# Side-chain changes in a minibinder against an Arthrobacter Hpt domain-containing protein

Target sequence: MTRRCPPLMSLGQLHDLEDSLGGETEACKGFVSNFVDMWTGRFQRLSTAIRTEDLDGAMDAALSLCAASHMVGAKRLEQCAEELIGMLRTGCLQQASMALPSMGRCGRETVHRLVEDYVMRA

Starting binder, 88 residues: SNLRYYDEEELRGLDPDRVVRRINEVLRANGLPTLSDSLLKRLIDAVARYAMRLEEFREVLAQLGIDDPETQERIYRIIVTEIEIDLR

In silico complex, binder last:
């Protein structure tokens, strides 16, 4: 079965968010820029919680990543975080730890795409 | 207490259009700003599926110019409550 891979981001969902913010493109870019700026800290919080076997903290960090990704239309990162939540719910911390490098790459690609294709676009 | 998140089976009982309508009715009745249908559906998903915390929720409302912390918290609580009611 071919892997089903959502896009890194959805411009359609970002335009919907703009409309929800009263059509203010600069306000929406500010919101997305905040997501971009917070990515490293959010990922580090998740990584630390998994490394220290803090299951409750890891679940909280993963849910926060899902919520933030959902709001900006970061669909691939949202899916990665959802899959991690599934691993954490079954107590599979070793499996979750093995998924972190791939999630880290996905997050970095996502923030680069958001900057290039949305925030910096005229 | 702690915010609840819901799995896919639990979320099947949620009627998004009904919850959006109820939220805006309650907001209006309390003199609070209403939110667009599309934003509310996105927020309902974030709250119900991912247990979006009040602090994360505040960031969304601040971008709408809703900066008063009491107003932000009241809107958040209404959303959480109406989701719970709809899923009962």
């Amino acid at each position: 079965m071919t892997r089903r891979c959502p896009p890194l981001m959805s411009l359609g969902q970002l335009h919907d968010l703009e409309d929800s913010l009263g059509g203010e493109t600069e306000a929406c870019k500010g919101f997305v820029s905040n997501f971009v700026d917070m990515w490293t800290g959010r990922f580090q919080r998740l990584s630390t919680a998994i490394r220290t076997e803090d299951l409750d903290g890891a679940m909280d960090a993963a849910l926060s990543l899902c919520a933030a990704s959902h709001m900006v239309g970061a669909k691939r990162l949202e899916q990665c975080a959802e899959e991690l939540i599934g691993m954490l719910r079954t107590g599979c911390l070793q499996q979750a730890s093995m998924a972190l490098p791939s999630m880290g790459r996905c997050g970095r690609e996502t923030v680069h795409r958001l900057v290039e294709d949305y925030v910096m676009r005229a | 207490s702690n915010l609840r998140y819901y799995d896919e089976e639990e979320l099947r009982g949620l009627d998004p259009d009904r919850v959006v309508r109820r939220i805006n009715e309650v907001l209006r009745a309390n003199g609070l700003p209403t939110l667009s249908d599309s934003l509310l559906k996105r927020l309902i998903d974030a709250v119900a599926r991912y247990a979006m915390r009040l602090e994360e929720f505040r960031e969304v409302l601040a971008q709408l110019g809703i900066d008063d912390p009491e107003t932000q918290e009241r809107i958040y609580r209404i959303i959480v409550t109406e989701i719970e009611i709809d899923l009962r």

The site is a helical surface of the Hpt domain-containing protein. The binder's third helix lies against target Ser20, Met71, His70 and Glu82, and its fourth against target Leu21, Phe31 and Ser64. All structures and effects on binding are computed, and none has been tested experimentally.

## 1. A46P

The model suggests that A46P lowers affinity relative to the starting design. In the third helix, binder Ala46 only grazes target His70 and Met71, whereas proline rests against both and Ala67. Proline lacks the amide hydrogen a helix needs, so backbone strain may outweigh the added contact.

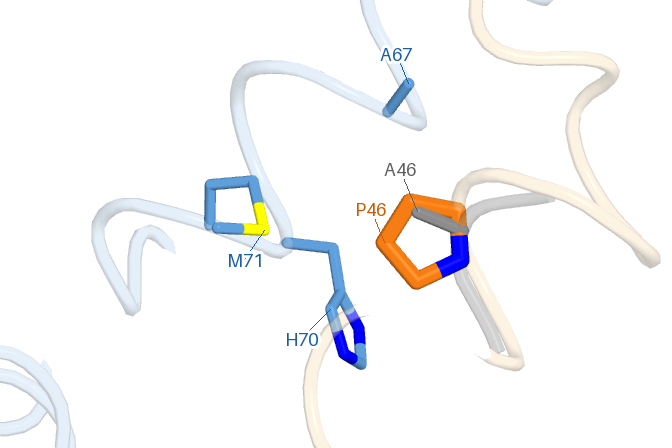
A46P near target Ala67, His70 and Met71, with the old side chain gray, the new one orange and target residues blue. In every panel, a dashed line is a polar contact in that particular model; some don't hold up in repeat predictions, and the text doesn't count them.

## 2. Y50F+E56D

Given Y50F+E56D, binding is expected to diminish. Phenylalanine keeps the ring contacts of binder Tyr50, in the third helix, but lacks the hydroxyl that hydrogen-bonds to target Glu78 and Glu82. In the fourth helix, binder Asp56 still bonds to target Ser64 and adds a salt bridge to target Arg42. The missing hydroxyl is a plausible cause, though neither change is tested alone.

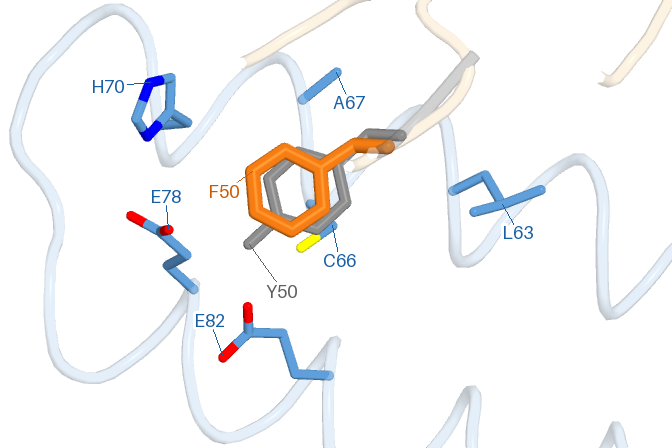
Y50F with target Leu63, Cys66, Ala67, His70, Glu78 and Glu82.

## 3. Y50E+E56K

The Y50E+E56K mutant is predicted to bind far worse. The model cannot place it reliably, so its contacts are unknown. Binder Glu50 would bring negative charge toward target Glu78 and Glu82, while Lys56 removes the carboxylate that bonds to target Ser64. Either could contribute.

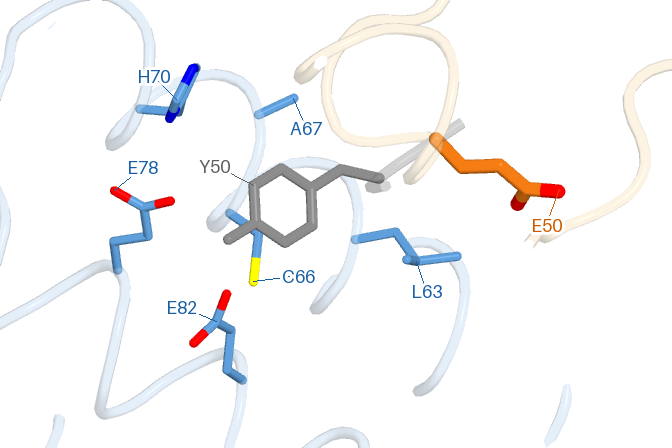
Y50E, overlaid on the earlier design's pose, with target Leu63, Cys66, Ala67, His70, Glu78 and Glu82.

## 4. E59Q+L64V

E59Q+L64V is probably indistinguishable in modeled affinity from the best design so far. In the fourth helix, binder residue 59 trades contact with target Phe31 for a hydrogen bond to Asn34, and binder Val64 reaches target Leu21 as leucine does. These conservative changes appear tolerated together, but the starting design is retained.

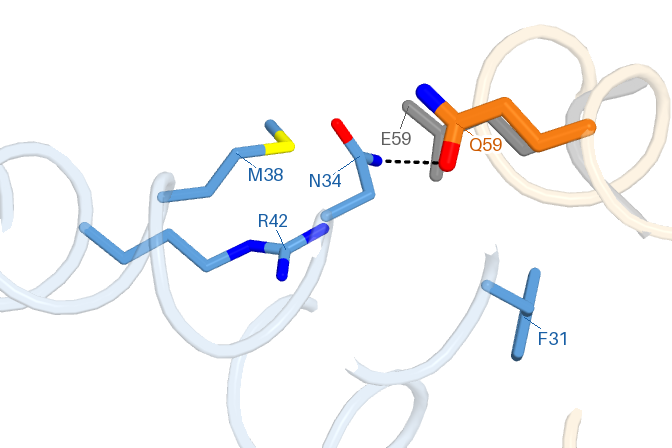
E59Q with target Phe31, Asn34, Met38 and Arg42.

## 5. E8P

When E8P enters the binder, predicted affinity rises. Neither side chain makes lasting contact with the target, but salt bridges appear from binder Asp7 to target Arg89 and from binder Arg49 to target Glu78 and Glu82. Proline suits the start of a helix, and here it may steady the first helix and preceding loop. E8P is carried forward.

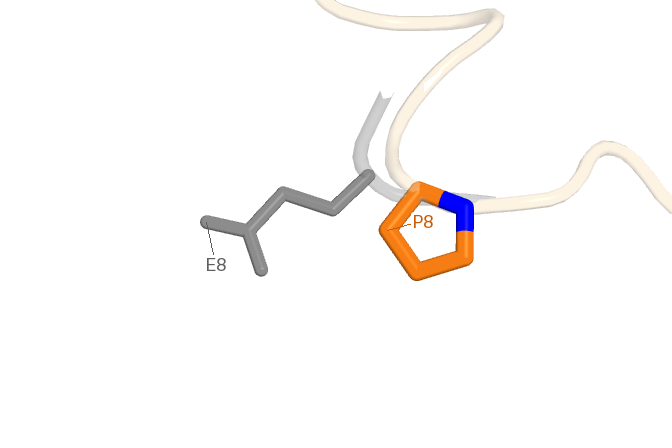
E8P, with no target residue close enough to be drawn.

## 6. L64Y

The model suggests that L64Y leaves affinity below that of the best design so far, the E8P mutant. Tyrosine keeps binder Leu64's contact with target Leu21 and extends to Ser20, while binder Ser36 loses its hydrogen bond to that serine. The larger ring may crowd this edge of the site.

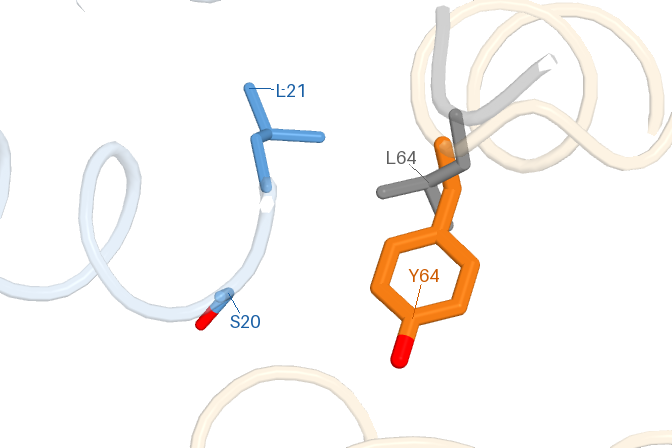
L64Y with target Ser20 and Leu21.

## 7. R42Y

Given R42Y, the model expects much weaker binding. Binder Arg42, in the third helix, lies against target Gln13 and Met71 and hydrogen-bonds to their backbones. The mutant has no dependable bound arrangement to inspect, but a rigid aromatic ring may fit poorly where a flexible chain lay.

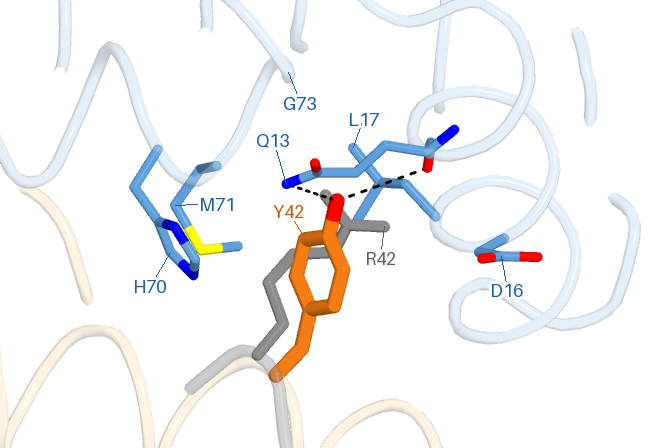
R42Y with target Gln13, Asp16, Leu17, His70, Met71 and Gly73.

## 8. Y5I+Y50V

For Y5I+Y50V, the prediction is far poorer binding. Binder loop residue 5 still touches target Leu63 and Arg89. Binder Val50, however, keeps only target Cys66, Ala67 and His70, losing Leu63 and the hydrogen bonds to Glu78 and Glu82. Binder Asp7 also loses its salt bridge. The short valine is the likelier cause, although the pairing prevents a firm assignment.

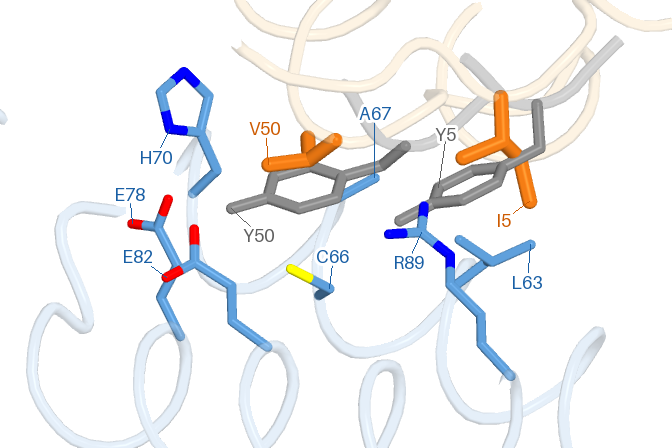
Y5I+Y50V with target Leu63, Cys66, Ala67, His70, Glu78, Glu82 and Arg89.

## 9. R42M+Y50F

R42M+Y50F is computed to bind much more loosely than the best design so far. Binder Met42 touches target Leu17, Ser20 and Met71 without arginine's backbone hydrogen bonds. Binder Phe50 again cannot bond to the target glutamates, and binder Leu43 loses target Met71. The drop exceeds that of mutant 2, so Y50F may not be the whole explanation.

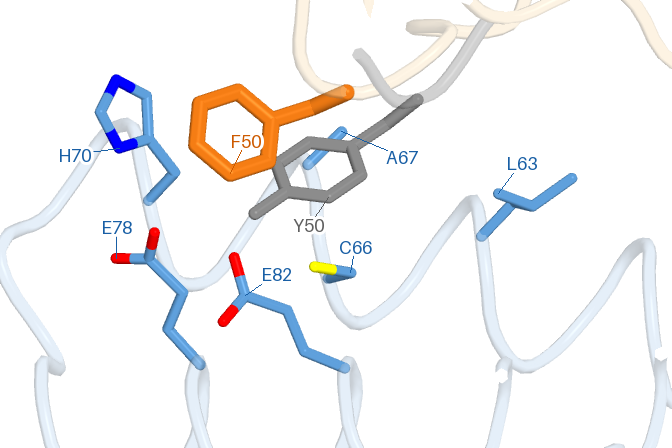
Y50F with target Leu63, Cys66, Ala67, His70, Glu78 and Glu82.

## 10. L43F

With L43F in the binder, predicted affinity falls. Leucine and phenylalanine both meet target Met71 from the third helix, so the contacts do not explain the loss. The ring may simply be too bulky.

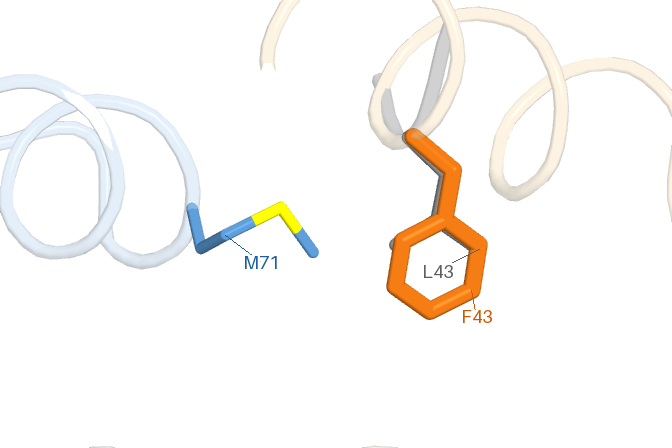
L43F with target Met71.

## 11. R49F+M52L

The model suggests that R49F+M52L lowers affinity sharply. Beforehand, binder Arg49 forms salt bridges with target Glu78 and Glu82, and binder loop residue Met52 touches target Ala67. No trustworthy complex emerges for the mutant. Phenylalanine cannot pair with the acids, which plausibly matters, but leucine's share is unresolved.

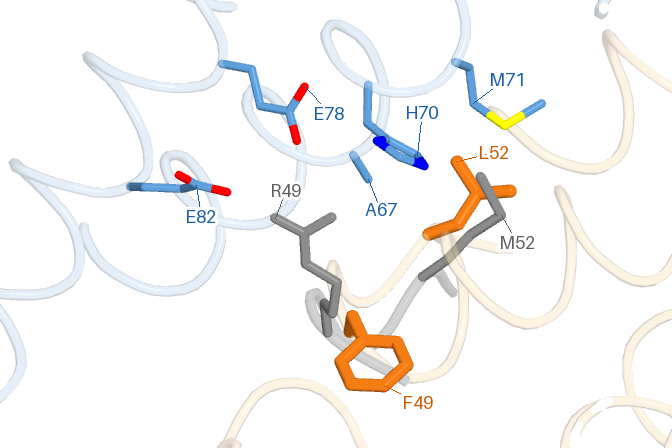
R49F+M52L with target Ala67, His70, Met71, Glu78 and Glu82.

## 12. L39I

Given L39I, binding is expected to weaken. Binder Leu39 only brushes target Leu17 and Ser20, whereas isoleucine settles against Ser20, and binder Asp45 gains a hydrogen bond to target His70. These gains do not account for the result. Isoleucine's branching near the backbone may suit the third helix less well.

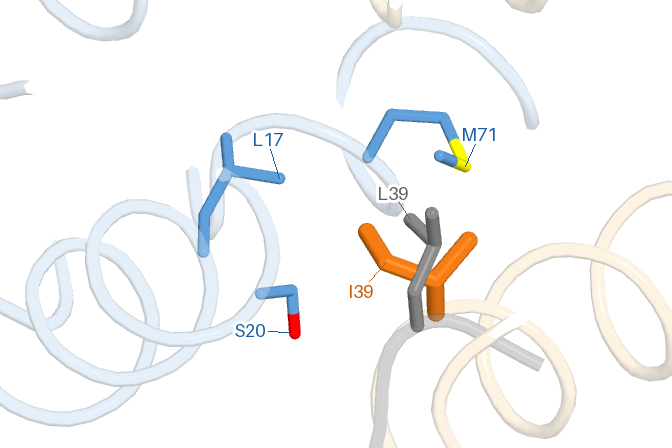
L39I with target Leu17, Ser20 and Met71.

## 13. D7E+S38V

The D7E+S38V mutant is predicted to bind better. Binder Glu7 preserves the loop's salt bridge to target Arg89. In the third helix, binder Val38 replaces a hydrogen bond to target Ser20 with packing against Asp16 and Ser20, while binder Arg42 and Asp45 gain interactions with target His70. Closer packing may explain the gain, though neither change is isolated. Both are carried forward.

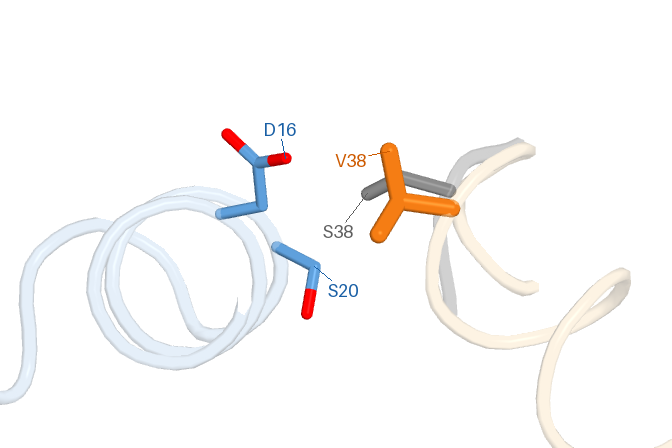
S38V with target Asp16 and Ser20.

## 14. D45I

Modeled binding with D45I is about level with the best design so far. Isoleucine still touches target His70 but gives up binder Asp45's hydrogen bond to it, and binder Arg49 loses its salt bridge to target Glu78. Nonpolar contact may compensate. The change is not kept.

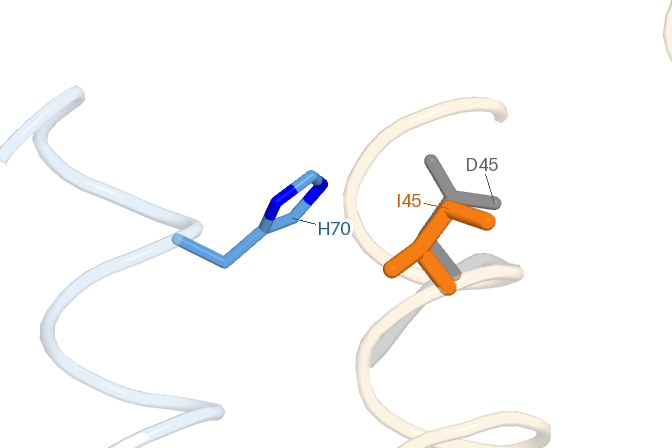
D45I with target His70.

## 15. R42L+R53I

When R42L+R53I is introduced, predicted affinity rises. Binder Leu42 keeps contact with target Gln13, His70 and Met71 without the backbone hydrogen bonds, and binder Val38 and Leu39 now reach target Leu17. Binder loop residue 53 loses its salt bridge to target Asp60, and binder Leu64 leaves target Leu21. A compact leucine may let the third helix seat more closely, but R53I could also contribute. Both changes are carried forward.

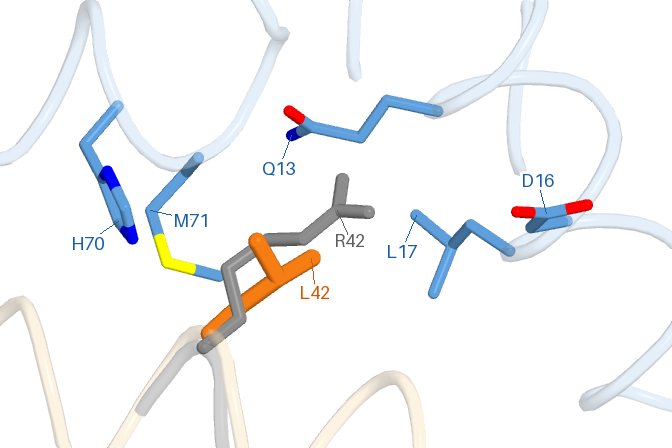
R42L with target Gln13, Asp16, Leu17, His70 and Met71.

## 16. V60S

The model suggests that V60S leaves affinity about where it was. Serine, like binder Val60, touches target Phe31 from the fourth helix, and binder Glu59 gains contacts with target Asn34 and Met38. These may offset the smaller nonpolar surface. The change is not kept.

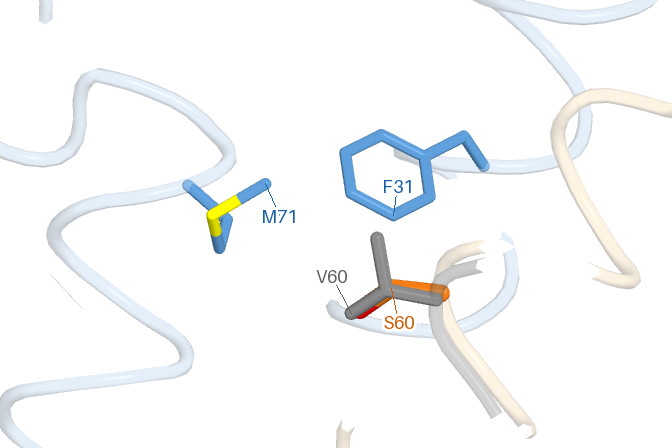
V60S with target Phe31 and Met71.

## Final design and preferences of the target

The best design overall is mutant 15, which carries D7E+E8P+S38V+R42L+R53I. Its interface is modeled with confidence, and it is predicted to bind far better than the starting design.

Final sequence: SNLRYYEPEELRGLDPDRVVRRINEVLRANGLPTLSDVLLKLLIDAVARYAMILEEFREVLAQLGIDDPETQERIYRIIVTEIEIDLR

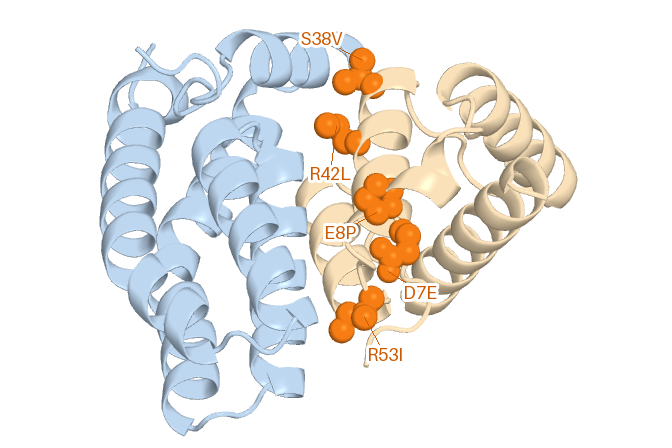
The final complex, with the target pale blue, the binder pale orange and side chains that differ from the start as orange spheres.

The predictions favor tyrosine at binder position 50, with its ring against target Cys66, Ala67 and His70 and its hydroxyl bonded to Glu78 and Glu82. Binder Arg49 supplies positive charge to the same acids. Every mutant replacing either residue fares worse, although each includes a second change.

Along target Gln13, Leu17, Ser20 and Met71, the predictions favor compact aliphatic side chains: valine at binder position 38 and leucine at 39, 42 and 43. Binder Tyr5 on target Arg89, Glu56 on target Ser64 and the fourth helix on target Phe31 complete the interface, while binder Pro8 appears to help indirectly. Binder positions 45, 59 and 60 tolerate the changes tried.

The predictions argue against aromatic rings at binder positions 42, 43 and 64, isoleucine at 39, proline at 46, and probably short or acidic side chains at 50.